Shaping a minibinder for a bacterial nucleotidyltransferase

This site on a bacterial nucleotidyltransferase poses a problem of mixed chemistry. Aromatic and aliphatic side chains, many on loops, lie close to charged residues and exposed backbone. A binder has to cover the greasy parts without stranding polar groups away from water. Our candidate is a 66-residue minibinder that meets the site with two helices and nearby loops.

The target sequence: MIGDMKLALEVVNSLERDGIIGRYAIGGAMAAVFYAEPVSTFDVDIFIAFPVSLSGLISLSPIYKALAQKGFQQSGEYVEIGGVPVQFLAVYNTLVEEALEKAVDIRYEGVTTRVFSLEHLIAIALQTGRPKDRGRVEMLLSQAKPNMALLEGILQRYGLKGKWKKWTS

The starting binder: HREEAERVLRQGQQFLQQFYRQFGGDVSEEQYRQPVQYYLREMRERGYDVDSVEEELLNLYDILQQ

The two are predicted to dock like this:
């Protein structure tokens, strides 16, 4: 293990418990590890509900301030927590918002956390559409079976059926 | 007030820069419009006037590609 993931998740959970962040879930490449045999990944993408400060504006500053007070330094776009690079990302569209809302509760070494569902990970990769996103979809499909009724519903709601057909044909 | 509009713009620019960097700059203009519209919707729902910032947030795409 390249770092202390248990510690990192405990710290993130404390931010949620203390109200520094709202509901969160793990997305991106690290979330895919929960469904498929890993390729090595160092980054943890923590997706958070659209943060609303007391002024009603988006701000990630309270997150970085709280982490700094706990001794975790920001380095560019991420914070290293127990040797684990963690990035906080606000949901950026309605598909990702749904992925966060319907994220799956899991336990990792006794710590409760949330990850995007397999079906939402696939849909988000299709929507993003980069070559590495196609590789992620291929990897996930080779090692895991999505619930096709759920996936097809998501693809229809977000207009992704055509891209799905193109990528899986 | 003008100061509020400037804060909405600045926060939106940070949000969109973070989005753009997350994808390594591999973002088409069509893909970029999604988080712009999402941000504007979220700010509008919170009562902010976003008409003055929309064009500048869209124009940021050209700057980010440089």
């Amino acid at each position: 293990m390249i770092g202390d993931m248990k510690l990192a998740l405990e710290v993130v959970n404390s931010l949620e418990r203390d109200g520094i962040i709202g509901r969160y879930a793990i997305g991106g490449a690290m979330a895919a590890v929960f469904y498929a045999e890993p390729v090595s990944t160092f980054d943890v993408d923590i997706f958070i509900a659209f943060p609303v400060s007391l002024s009603g504006l988006i701000s990630l500053s309270p997150i970085y301030k709280a982490l700094a007070q706990k001794g975790f330094q920001q380095s560019g776009e991420y914070v290293e927590i127990g040797g684990v690079p963690v990035q906080f990302l606000a949901v950026y569209n309605t598909l990702v918002e749904e992925a966060l809302e319907k994220a799956v509760d899991i336990r990792y070494e006794g710590v409760t956390t949330r990850v995007f569902s397999l079906e939402h990970l696939i849909a988000i990769a299709l929507q993003t559409g980069r070559p590495k996103d196609r590789g992620r979809v291929e990897m996930l499909l080779s090692q895991a079976k999505p619930n096709m009724a759920l996936l097809e519903g998501i693809l229809q709601r977000y207009g992704l059926k055509g891209k799905w057909k193109k990528w899986t044909s | 007030h003008r100061e509020e509009a400037e804060r909405v713009l600045r926060q939106g620019q940070q949000f969109l820069q973070q989005f753009y960097r997350q994808f390594g700059g591999d973002v088409s203009e069509e893909q970029y419009r999604q988080p712009v519209q999402y941000y504007l919707r979220e700010m509008r729902e919170r009562g902010y006037d976003v008409d003055s910032v929309e064009e500048e947030l869209l124009n940021l795409y050209d700057i980010l590609q440089q």

All the structures and binding changes here come from a computer's assessment of predicted interfaces, and none is measured. Each trial mutates the best design so far, called the current lead. Target residues are labelled as such, and all others belong to the binder.

1. The first trial combines F15K, F23E and R46W. On helix 1, F15 nestles among target F50, I58, A90 and Y92, and F23 meets target Y92, T128 and R130. On helix 2, R46 rests against target F50 and V52. With these mutations, predicted affinity falls sharply. No reliable pose emerges, so the new contacts are unknown. Burying charges where phenylalanines sat is a plausible cost, though no single mutation can be blamed.

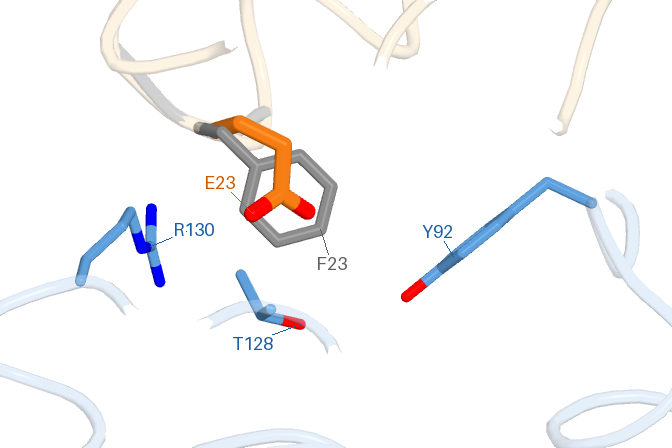
F23E laid onto the earlier design's pose, with the old side chain gray, the new one orange, and target Y92, T128 and R130 blue. Throughout, dashed lines are the polar contacts of just the one model drawn; some don't hold up in repeat predictions, and the text doesn't count them.

2. D26E lengthens an acidic residue in the loop between the helices, where it leans on target R130. The computed verdict is essentially no change. E26 only grazes that arginine, and some packing by F15 and Y48 slips away. The extra reach seems to offer nothing useful.

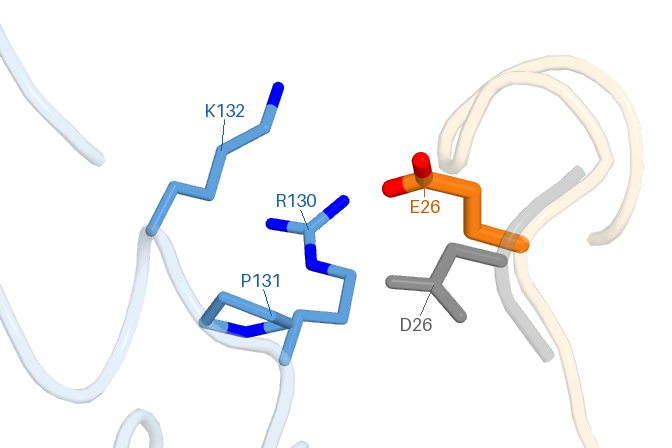
D26E beside target R130, P131 and K132.

3. Next come Q18L, F19E and R46Y. On helix 1, Q18 hydrogen-bonds to the backbone of target F88 and touches target L89, while F19 lies against target Y92. R46 covers target F50 and V52. In the model, this combination appears to impair binding severely, leaving no trustworthy pose. A carboxylate in place of the ring beside target Y92 is one suspect, and the removal of the Q18 amide is another.

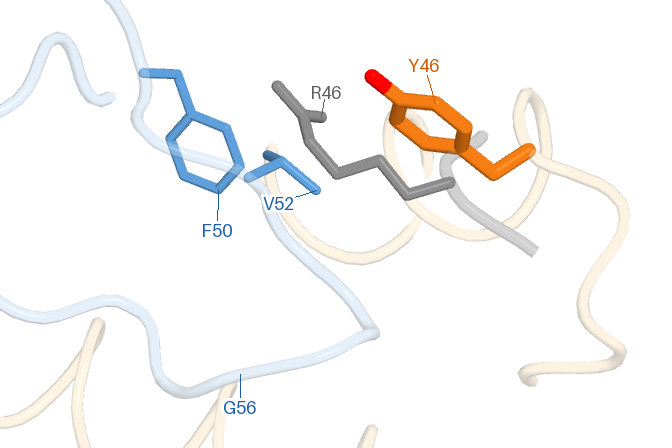
R46Y with target F50, V52 and G56.

4. Q34H replaces a helix 2 glutamine that hydrogen-bonds to target N93. Carrying it, the design is expected to bind more weakly than the current lead. H34 merely brushes target Y92 and N93, the hydrogen bond disappears, and R21 loses touch with target E77. The stiffer histidine probably cannot place its polar atoms where this design needs them.

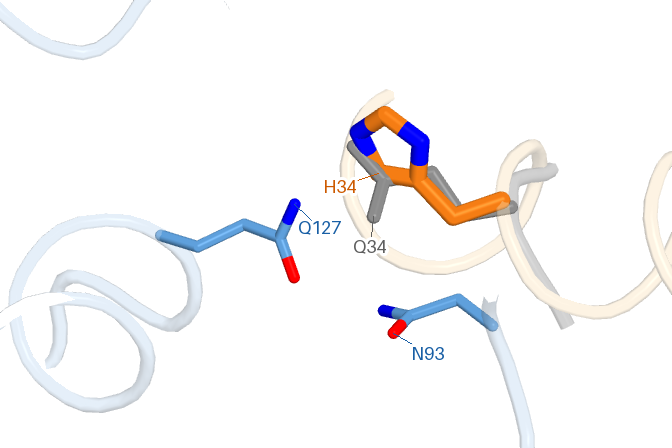
Q34H near target N93 and Q127.

5. This trial makes F23M, D26P and E42Q. F23 contacts target Y92, T128 and R130, D26 also touches that arginine, and E42 on helix 2 lies against target F50, near the like charge of target E97. Predicted affinity stays about where it was. M23 keeps target T128 and a backbone hydrogen bond to target R130, while P26 makes no lasting contact. Q42 retains target F50, and Y38 gains a hydrogen bond to target E97. Small gains and losses may cancel.

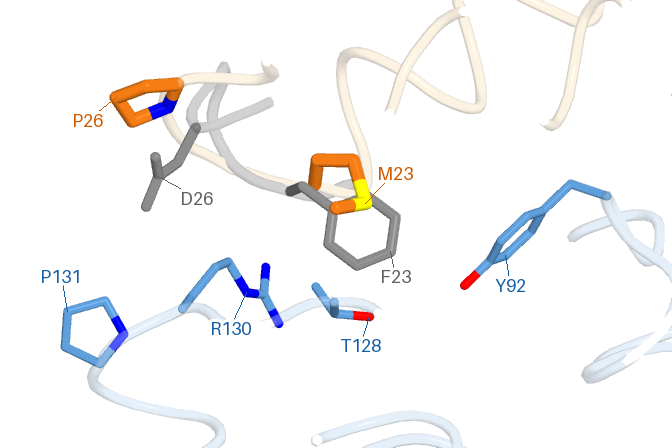
F23M and D26P with target Y92, T128, R130 and P131.

6. F23L, D26E and E42K alter the same positions, the first two beside target R130 and the third beside target F50 and E97. The binding prediction is about unchanged. K42 forms a salt bridge with target E97 and E26 touches target R130, but L23 makes only glancing contact, and R7 and Y48 let go of target L57. The new charge pair may be offset by looser packing, or may be worth little in water.

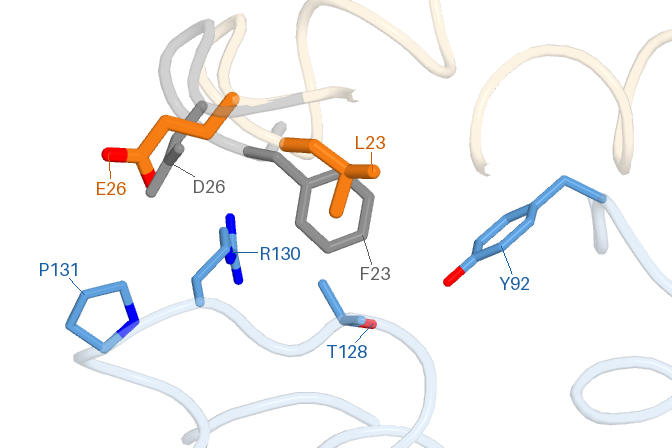
F23L and D26E with target Y92, T128, R130 and P131.

7. Here the mutations are R7E, Q11F and Y38L. Early in helix 1, R7 touches target L57, and Q11 lies against target I58 and hydrogen-bonds to its backbone. On helix 2, Y38 spans target F50, V91, Y92 and N93. Modelled together, they appear to leave binding much as it was. E7 skims target L54, F11 rests on target I58, and L38 keeps the tyrosine's partners. This suggests that nonpolar bulk can do much of the job at position 38.

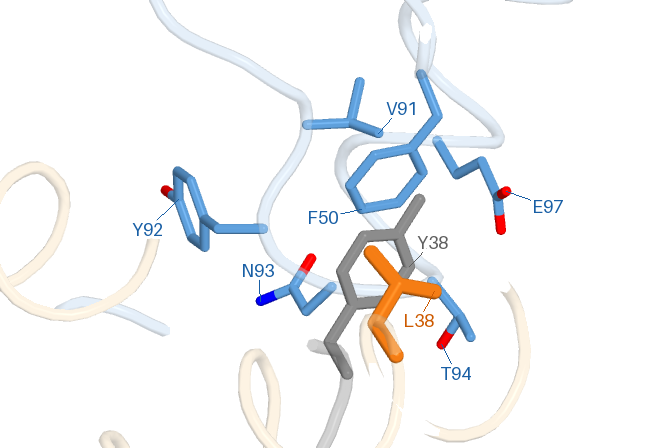
Y38L among target F50, V91, Y92 and N93.

8. Q22H, P35L and Y38L arrive together. Q22 on helix 1 touches target L89, P35 on helix 2 grazes target Y92, and Y38 covers target F50 and V91 through N93. The variant is predicted to be a far weaker binder than the current lead, and its placement is uncertain. Since Y38L is tolerated in trial 7, suspicion leans toward H22 or crowding by L35, although the combination itself could be responsible.

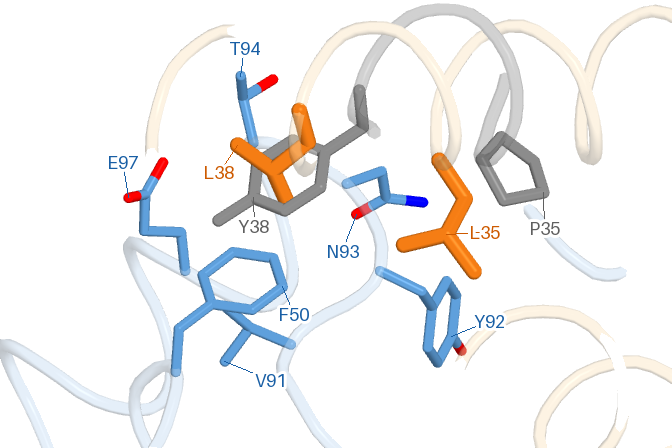
Y38L and P35L with target F50, V91, Y92 and N93.

9. F15M, Y38M and Y39E replace aromatic residues that all touch target F50. F15 and the helix 2 residue Y39 also reach target I58. With these mutations, computed affinity drops steeply, and no dependable pose remains. Stripping the rings from this nonpolar patch while adding a charge probably dismantles the center of the interface.

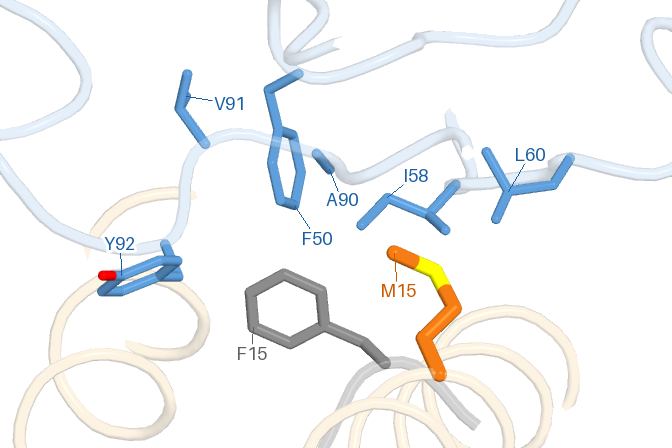
F15M laid onto the earlier design's pose, among target F50, I58, A90 and Y92.

10. Q11H, Q18L and Q22M change glutamines along helix 1. Q11 and Q18 hydrogen-bond to the backbone of target I58 and F88, respectively, and Q18 and Q22 touch target L89. The computed call is a loss of binding. H11 now meets target L54, L18 meets target L60 and L89, and M22 meets target F47 and L89. The added greasy contact may not repay the lost hydrogen bonds. The starting design remains the current lead.

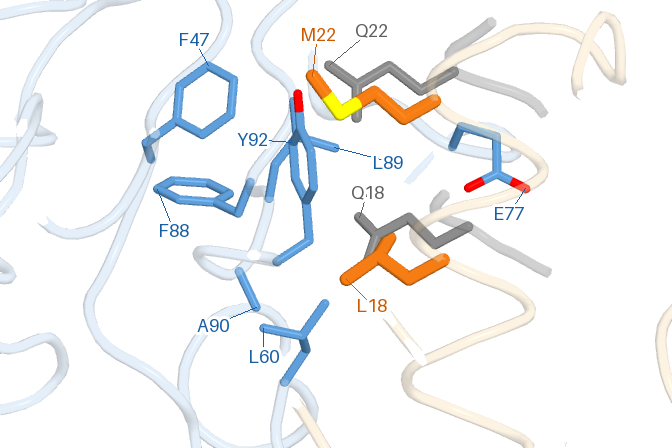
Q22M and Q18L with target F47, L60, F88 and L89.

11. Next are Q11A, F23L and Q31N. Q11 bonds to the backbone of target I58, F23 lies against target Y92, T128 and R130, and Q31 on helix 2 bonds to the backbone of target T128. In the model, the set appears to enhance binding, and it becomes the current lead. A11 makes only faint contact, while L23 touches target T128 and keeps its backbone bond to target R130. N31 hydrogen-bonds to the backbone of target Q127 and T128. New hydrogen bonds also link Q22 to target Q87, Q34 to target Q127, and Y38 to target E97. Smaller side chains may let the helices settle better, but the credit belongs to the group.

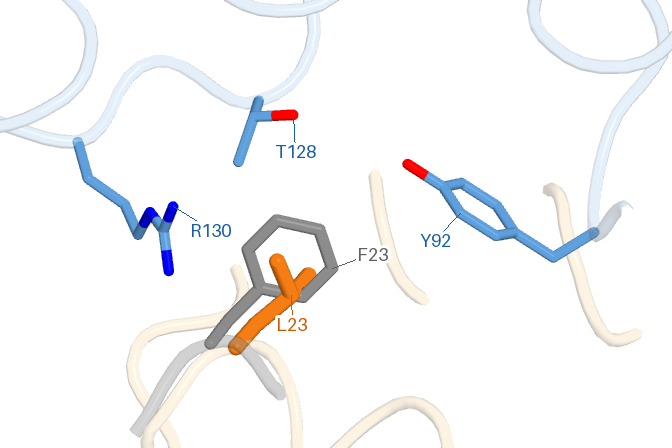
F23L beside target Y92, T128 and R130.

12. P35A replaces a helix 2 proline that, in this lead, rests against target Y92. Carrying it, the design is predicted to bind far more strongly, and it takes over as the current lead. The contacts do not explain why: A35 hardly reaches target Y92, and the hydrogen bonds from N31 to target T128 and from Q34 to target N93 are lost. Alanine may simply make a better helix, since it supplies the backbone NH that proline lacks.

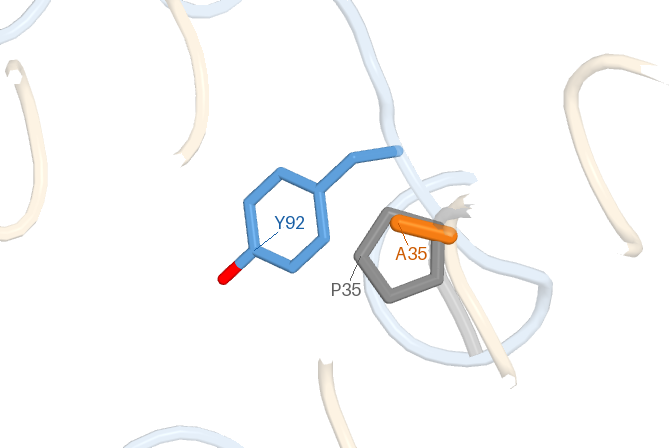
P35A beside target Y92.

13. This trial combines G24D, D26E and E42K. In the loop, G24 grazes target R130 and D26 leans on it, while E42 sits by target F50 and E97. Predicted affinity holds roughly steady, so the mutations are not kept. D24 forms a salt bridge with target K132, K42 forms another with target E97, and E26 stays on target R130. Such pairs may only just repay the cost of shedding water, which also fits trial 6.

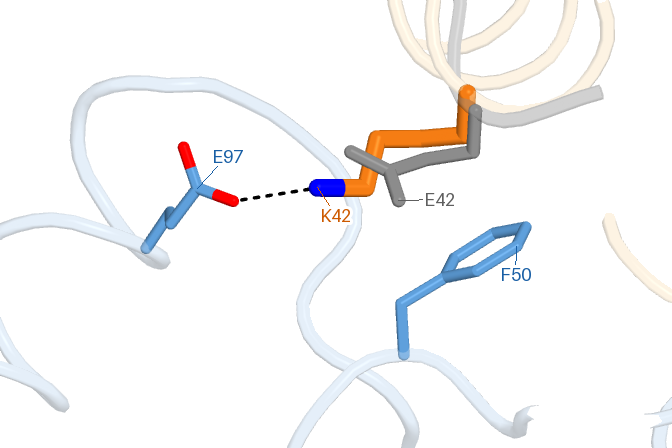
E42K with target F50 and E97.

14. Q34H returns in the current lead, where Q34 hydrogen-bonds to target Q127. The modelled call is no real change, and glutamine stays. H34 only skims target Y92, N93 and Q127. Comparison with trial 4 suggests that the glutamine's value depends on its setting, with the bond to target Q127 here more dispensable than the earlier one to target N93.

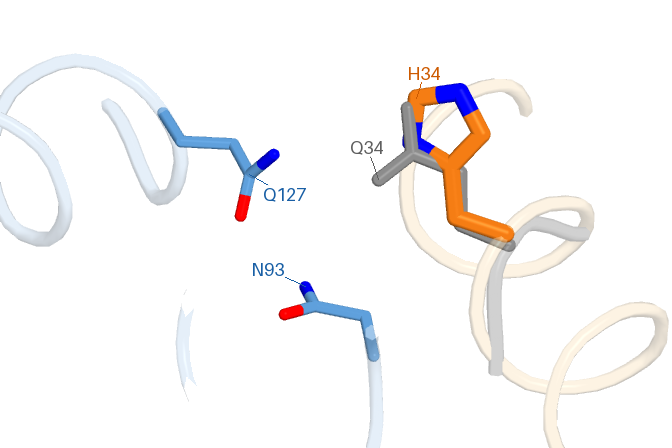
Q34H with target N93 and Q127.

15. Now come F15V, L23D and M43K. F15 sits among target F50, I58, A90 and Y92, the L23 backbone bonds to target R130, and M43 on helix 2 touches target F50 and L57. As modelled, the trio appears to weaken binding greatly. The pose shifts, with D23 forming salt bridges to target R130, K132 and R136, though it also nears target D133. V15 keeps only target I58, K43 keeps only target L57, and Y38 leaves target F50. Charge pairing apparently cannot replace the lost nonpolar packing.

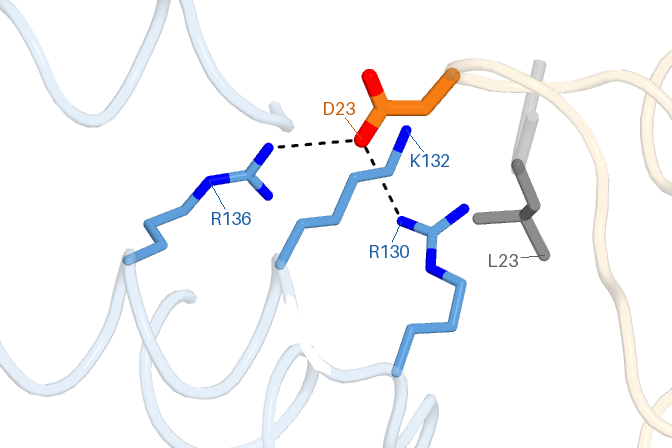
L23D with target R130, K132 and R136, the old binder laid onto the new pose.

16. The mutations here are L23F, Y39R and R41G. L23 bonds through its backbone to target R130, Y39 lies on target F50, and R41 on helix 2 forms a salt bridge with target E97. This variant is expected to bind much more weakly than the current lead. F23 regains target Y92, T128 and R130, but R39 only brushes target V52 and L57, and G41 has no stable partner. F15, Y38 and E42 all come away from target F50. Uncovering that ring and losing the salt bridge are both likely costs.

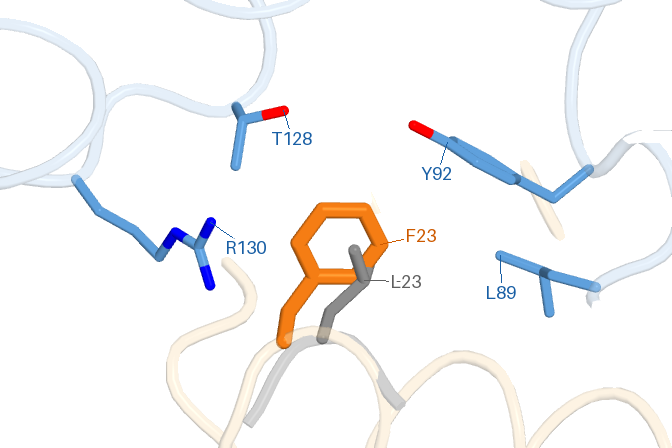
L23F among target L89, Y92, T128 and R130.

17. This trial makes F15L, L23V and E42G. F15 contacts target F50, I58, A90 and Y92, the L23 backbone holds target R130, and E42 rests on target F50. With these mutations, predicted affinity falls a long way. V23 keeps the backbone bond and touches target T128, but L15 reaches only target I58 and L60, G42 scarcely meets target F50, and Y39 loses it. Again, poorer coverage of that ring is the likely reason.

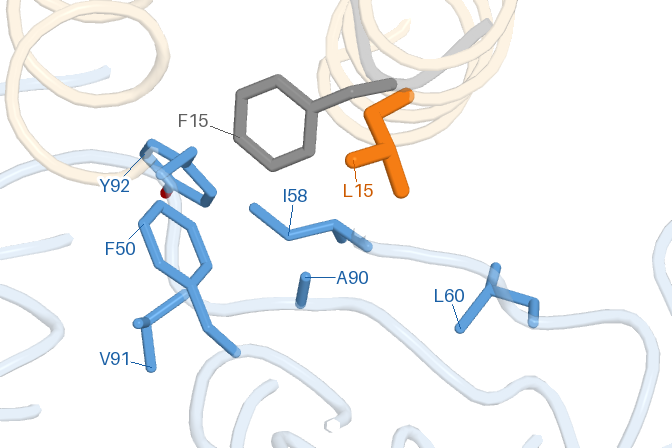
F15L among target F50, I58, L60, A90 and Y92.

The best design overall is the one from trial 12. It carries Q11A, F23L, Q31N and P35A, has a confidently modelled interface, and is predicted to bind far better than the start.

Its sequence: HREEAERVLRAGQQFLQQFYRQLGGDVSEENYRQAVQYYLREMRERGYDVDSVEEELLNLYDILQQ

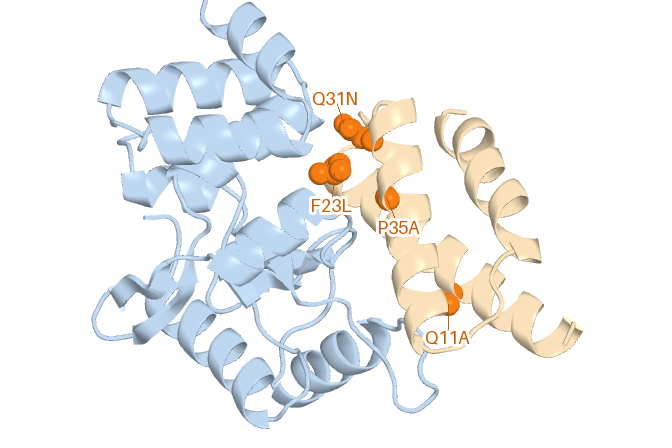
The final complex, with the target pale blue, the binder pale orange, and the side chains changed from the start as orange spheres.

What does this target want from a binder? Above all, the predictions favor a well-packed nonpolar face over target F50, I58 and Y92. F15 spans that patch, flanked by the rings of F19, Y38 and Y39, while E42, M43 and R46 add cover around target F50. Every variant that replaces F15, F19 or Y39 fares much worse. Each carries other mutations too, so the evidence is circumstantial, but keeping these aromatics is the safer choice. Position 38 accepts leucine in one combination.

Around this center, the predictions favor modest side chains. Alanine in place of proline at 35 is the only gain traced to a single mutation. A11, L23 and N31 help as a set, with the asparagine bonding to target backbone. Glutamines at 18, 22 and 34, and R41 opposite target E97, are reasonable to retain, since no variant replacing them improves.

The predictions argue against putting charges into the nonpolar face, at 15, 19, 39 or 43, and against pulling side chains away from target F50. Extra salt bridges bring no net computed gain in the combinations tried, and they do not rescue a design that has lost its central packing.